Mutations in a minibinder against a bacterial VOC domain-containing protein

Target, a bacterial VOC domain-containing protein: MIEGISAITLGTHDMARAVHFYRSLGFELLYGGEAAAFTSFRAGTGYLNLTAQPDDKHWSWWGRVIFYVADVDGTYERARAADWQPSSTPRDAEWGERYFHLTDPDGHELSFARPLS

Starting minibinder: RVFTEEELKRILDLAAERVATNSDVDDSFFNQAVEAFLAYIRGNIKRANELLDELAEDHPEDYEPVMEEYQ

The site spans target strands carrying F38, Y47 and T51 and loops carrying Y31, A37 and D56. Binder helix 1 lies against target Y31, A37, F38 and A52, the following loop reaches target D56, and helix 2 covers the strands.

All structures and binding effects described here are computational predictions, not measurements. Each mutant is made from the best design so far, called the parent sequence, and only improvements are carried forward.

(1) R42Y replaces a helix 2 arginine that hydrogen-bonds to target S6 and the T45 backbone and rests on Y47. Predicted affinity sinks far below that of the parent sequence. The tyrosine keeps these partners but bonds only to backbone, and binder A16 loses target F38. The position may prefer a flexible, positively charged side chain.

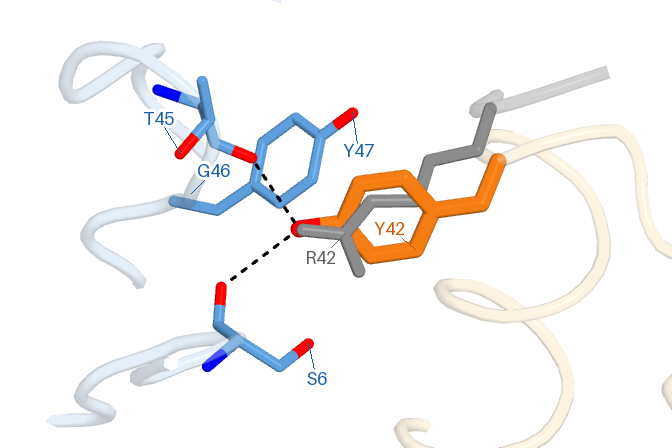
R42Y beside target S6, T45 and Y47, with the old side chain gray, the new one orange and target residues blue. Throughout, dashed lines are the polar contacts of just the one model drawn; only those that persist from model to model count as bonds in the text.

(2) A16I, N22L and F30S alter a helix 1 contact with target A37 and F38, a loop residue grazing target P54, and a helix 2 contact with target F38 and T51. The mutant is predicted to bind far less avidly than the parent. Binder I16 keeps only target A37, S30 has no stable partner, and K9 and L12 lose their packing. These losses probably outweigh gains elsewhere, including a salt bridge from binder D27 to target K57.

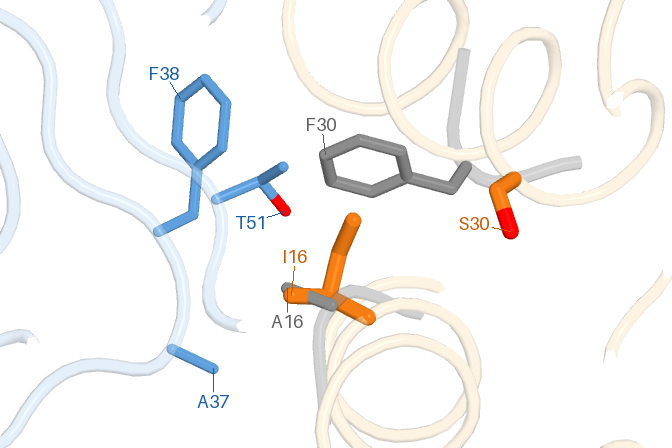
A16I and F30S with target A37, F38 and T51.

(3) D13T changes the helix 1 residue hydrogen-bonded to target Y31, and R42F the arginine contacting target S6, T45 and Y47. The modelled interface is far worse than the parent's. No reliable pose emerges, so the loss of polar anchors is only a possible explanation.

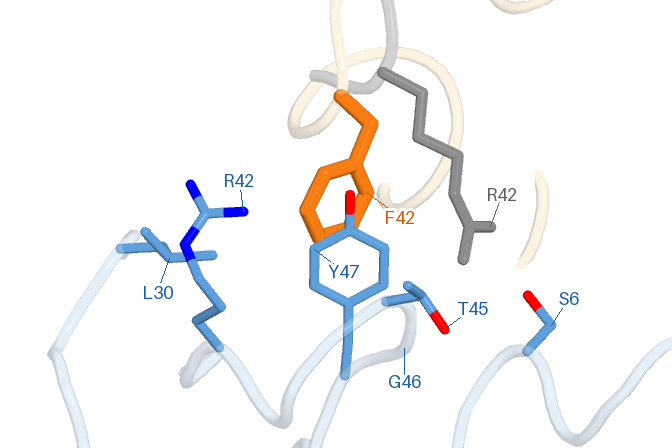
R42F laid onto the parent's pose, near target S6, T45 and Y47.

(4) K9R, F30Y and F37Y change a helix 1 lysine lying on target Y31 and two helix 2 rings that together touch target Y31, F38, S40 and T51. Predicted binding shows neither gain nor loss. Binder Y30 hydrogen-bonds to target T51, and binder Y40 and I41 reach target Y31, but binder L12 and A16 lose packing. The effects may cancel.

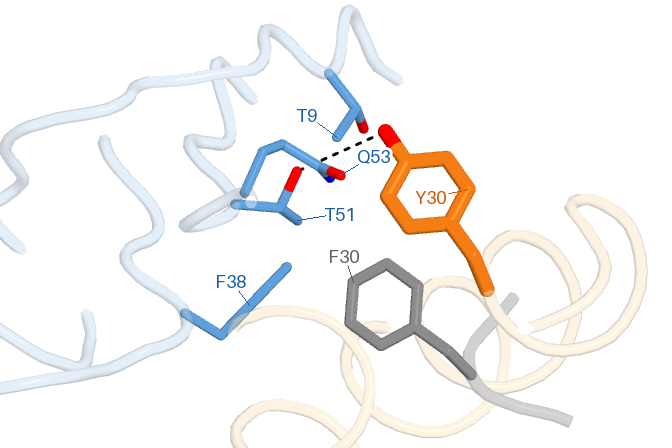
F30Y with target T9, F38 and T51.

(5) F37A removes the helix 2 ring that sits against target Y31, F38 and S40. Predicted affinity rises above the parent's, and the mutation is kept. The alanine still touches target F38, and binder Y40 and I41 gain target Y31, although binder L12 and F30 lose packing. A small side chain may let helix 2 settle more closely against the target's aromatic rings.

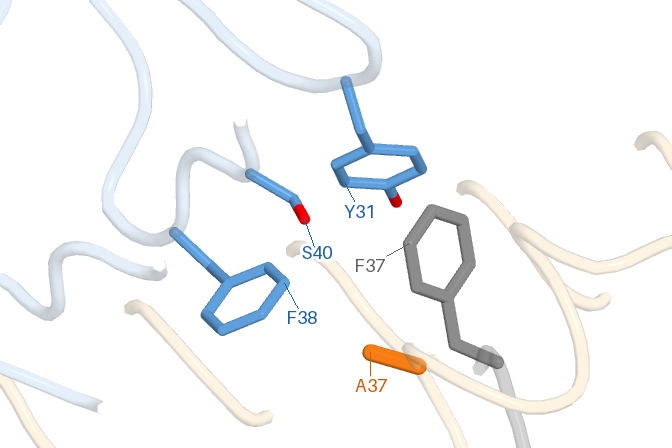
F37A with target Y31, F38 and S40.

(6) L12I changes a helix 1 leucine that now only grazes target Y31. The mutant is expected to bind about as well as the parent. Isoleucine makes equally little contact, suggesting that moving the branch point does little alone.

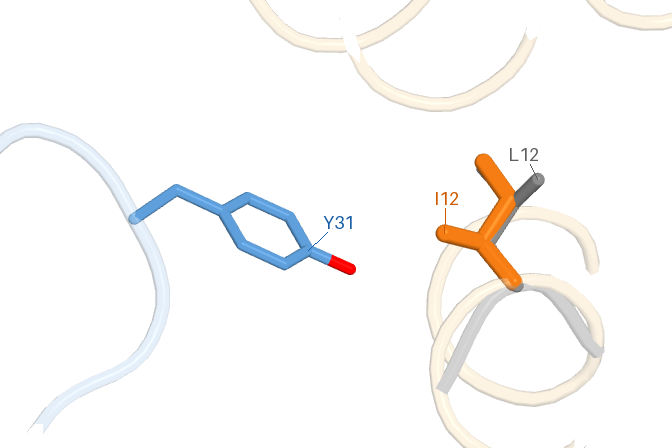
L12I beside target Y31.

(7) L12I, at the edge of target Y31, is combined with two helix 2 mutations: A36I, at a position without stable contact, and L38M, against target Y47. The computed interface is better, and this mutant becomes the parent sequence. Binder I12 now packs against target Y31, M38 keeps target Y47, and I36 still has no steady partner. Flexible methionine may fit the ring better, but no single mutation can be credited.

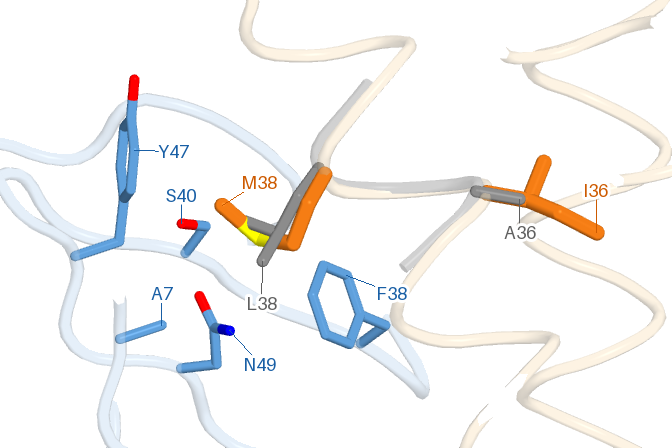
L38M and A36I with target F38, S40, Y47 and N49.

(8) R42K replaces the arginine that hydrogen-bonds to target S6 and leans on Y47. In predicted binding, it is neither an advance nor a setback. Lysine keeps the packing without the hydrogen bond, suggesting that a long, positive side chain matters more than that bond.

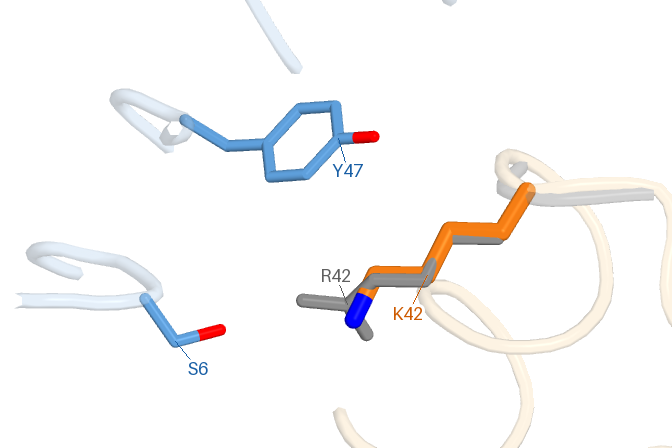
R42K with target S6 and Y47.

(9) E17L replaces a helix 1 glutamate in marginal contact with target A37. Predicted affinity stays level with the parent's. Leucine is just as peripheral and probably buries too little surface to help.

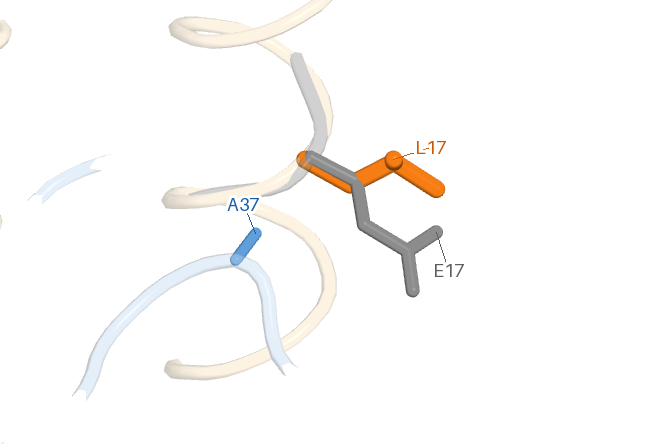
E17L beside target A37.

(10) I12L reverts the residue packed against target Y31, while S23G removes the loop hydroxyl bonded to target D56. The mutant is predicted to bind far less avidly. The pose shifts: binder L12 touches target Y31 and F38, but G23 merely brushes target P54, and binder K9 and D13 lose target Y31. A looser, unanchored loop may be responsible, although the mutations are not separated.

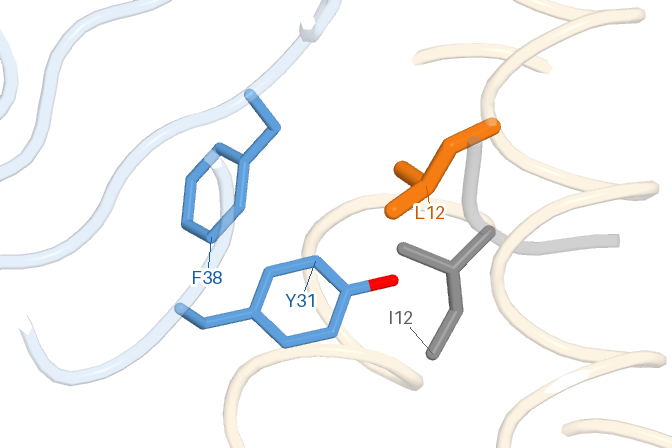
I12L with target Y31 and F38.

(11) D26E changes a loop residue with no stable target contact, and F30M the helix 2 ring resting on target T51. The modelled interface improves on the parent's, and both mutations are carried forward. Binder M30 keeps the same partner and E26 gains none, so the contacts do not explain the improvement.

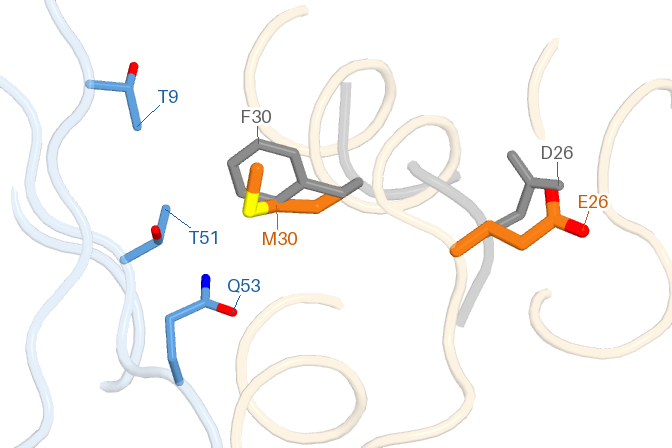
F30M and D26E with target T9, T51 and Q53.

(12) A20V, D27S and A37V alter a helix 1 contact with target A52, a salt bridge that helix 2 now makes with target K57, and the alanine on target F38. Predicted binding takes a large step backward. Binder V20 adds target A37 and binder V37 adds target Y31, but the salt bridge disappears and binder A16 leaves target F38. Lost charge pairing or crowding by valine could each contribute.

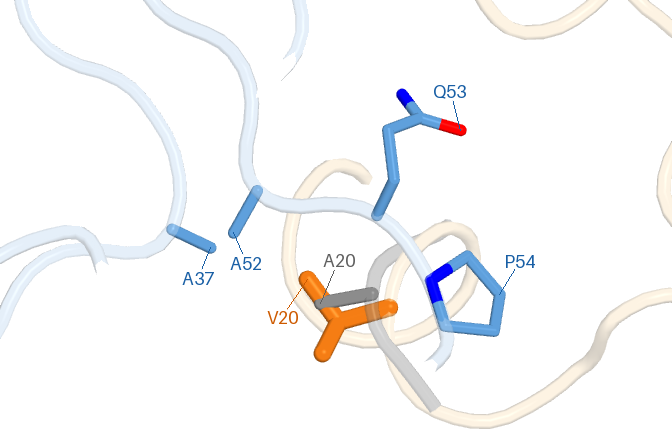
A20V with target A37, A52 and P54.

(13) A37K lengthens the binder side chain facing target F38. Predicted affinity falls far below the parent's. Lysine still touches that ring, but binder A16 loses it, and binder M30 loses target T51. A long, charged residue probably fits poorly in this aromatic patch.

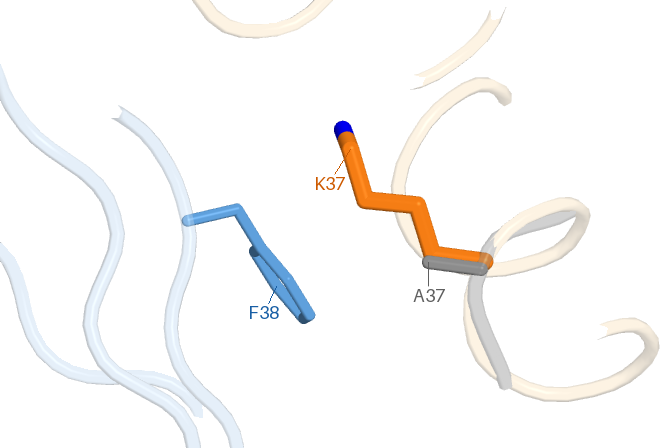
A37K beside target F38.

(14) A20E places an acid at the helix 1 contact with target A52. The mutant is expected to bind about as well as the parent. The contact persists, perhaps because the carboxylate can point toward solvent.

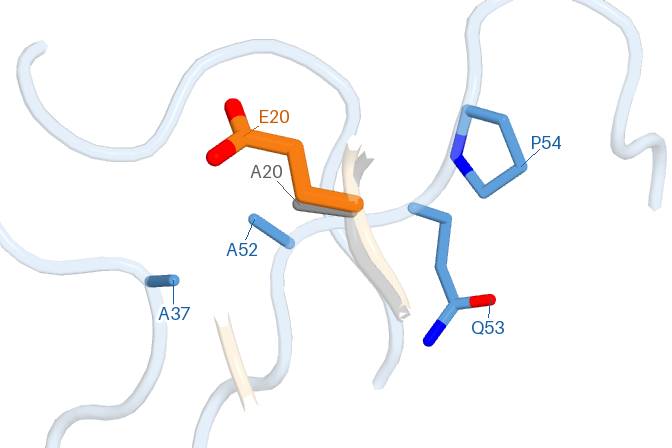
A20E with target A37, A52 and P54.

(15) K9E reverses the charge of a residue with packing and a backbone hydrogen bond to target Y31, and I41A shortens a helix 2 residue bridging target Y31 and Y47. The computed interface is far worse. Binder E9 keeps only the packing, A41 has no stable contact, and M30 loses target T51. The missing hydrophobic bridge is a plausible cause, though charge reversal may contribute.

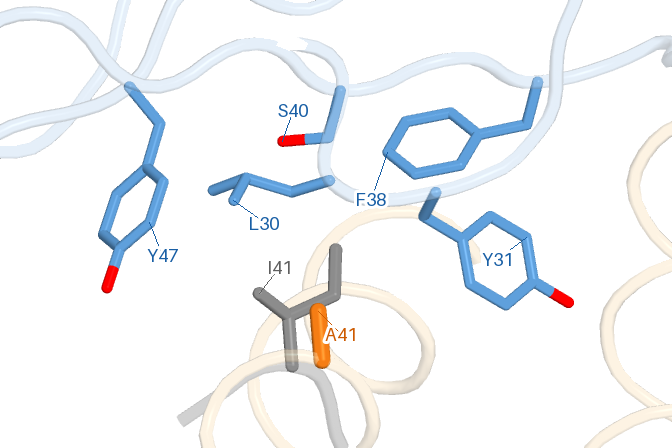
I41A with target L30, Y31 and Y47.

(16) K9R alone changes the same helix 1 lysine on target Y31. Predicted binding is neither better nor worse than the parent's. Arginine preserves both the packing and the backbone hydrogen bond, so either long, basic residue appears to serve.

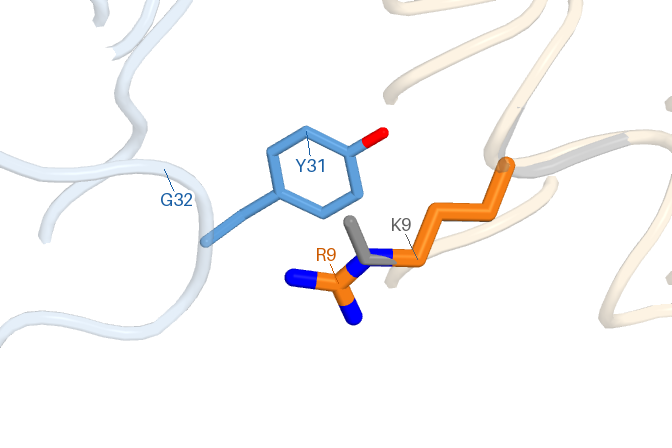
K9R with target Y31 and G32.

The best design is mutant 11, which carries L12I, D26E, F30M, A36I, F37A and L38M. It is predicted to bind far better than the starting design, and its interface is modelled with confidence.

Final sequence: RVFTEEELKRIIDLAAERVATNSDVEDSFMNQAVEIAMAYIRGNIKRANELLDELAEDHPEDYEPVMEEYQ

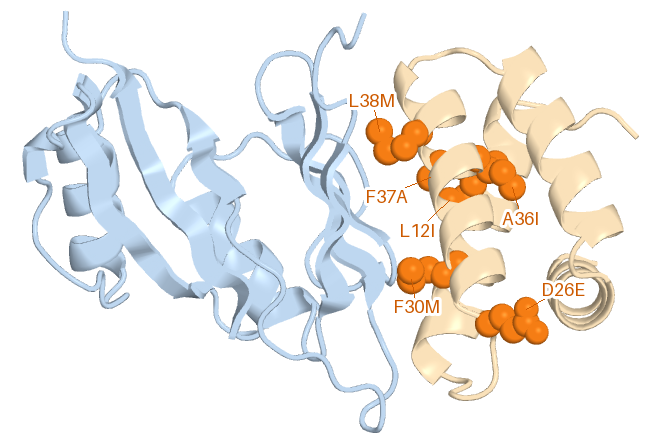
The final complex, with the target pale blue, the binder pale orange and side chains that differ from the start as orange spheres.

The predictions favor a binder that covers target Y31, F38 and Y47 with mostly hydrophobic side chains: I12 and A16 on binder helix 1, and V34, A37, M38, Y40 and I41 on helix 2, with M30 on target T51. The clearest single preference is for alanine at binder position 37. Around this core, the favored designs keep long, basic residues at positions 9 and 42, hydrogen bonds from D13 to target Y31 and from S23 to target D56, and a salt bridge from D27 to target K57. Binder positions 17 and 20 tolerate leucine and glutamate, respectively, without benefit.

The predictions argue against tyrosine at binder position 42 and lysine at 37. Less certainly, because the evidence comes from combined mutations, they also disfavor phenylalanine at 42, valine at 37, an acid at 9, and shortening the side chains at 23, 27, 30 or 41.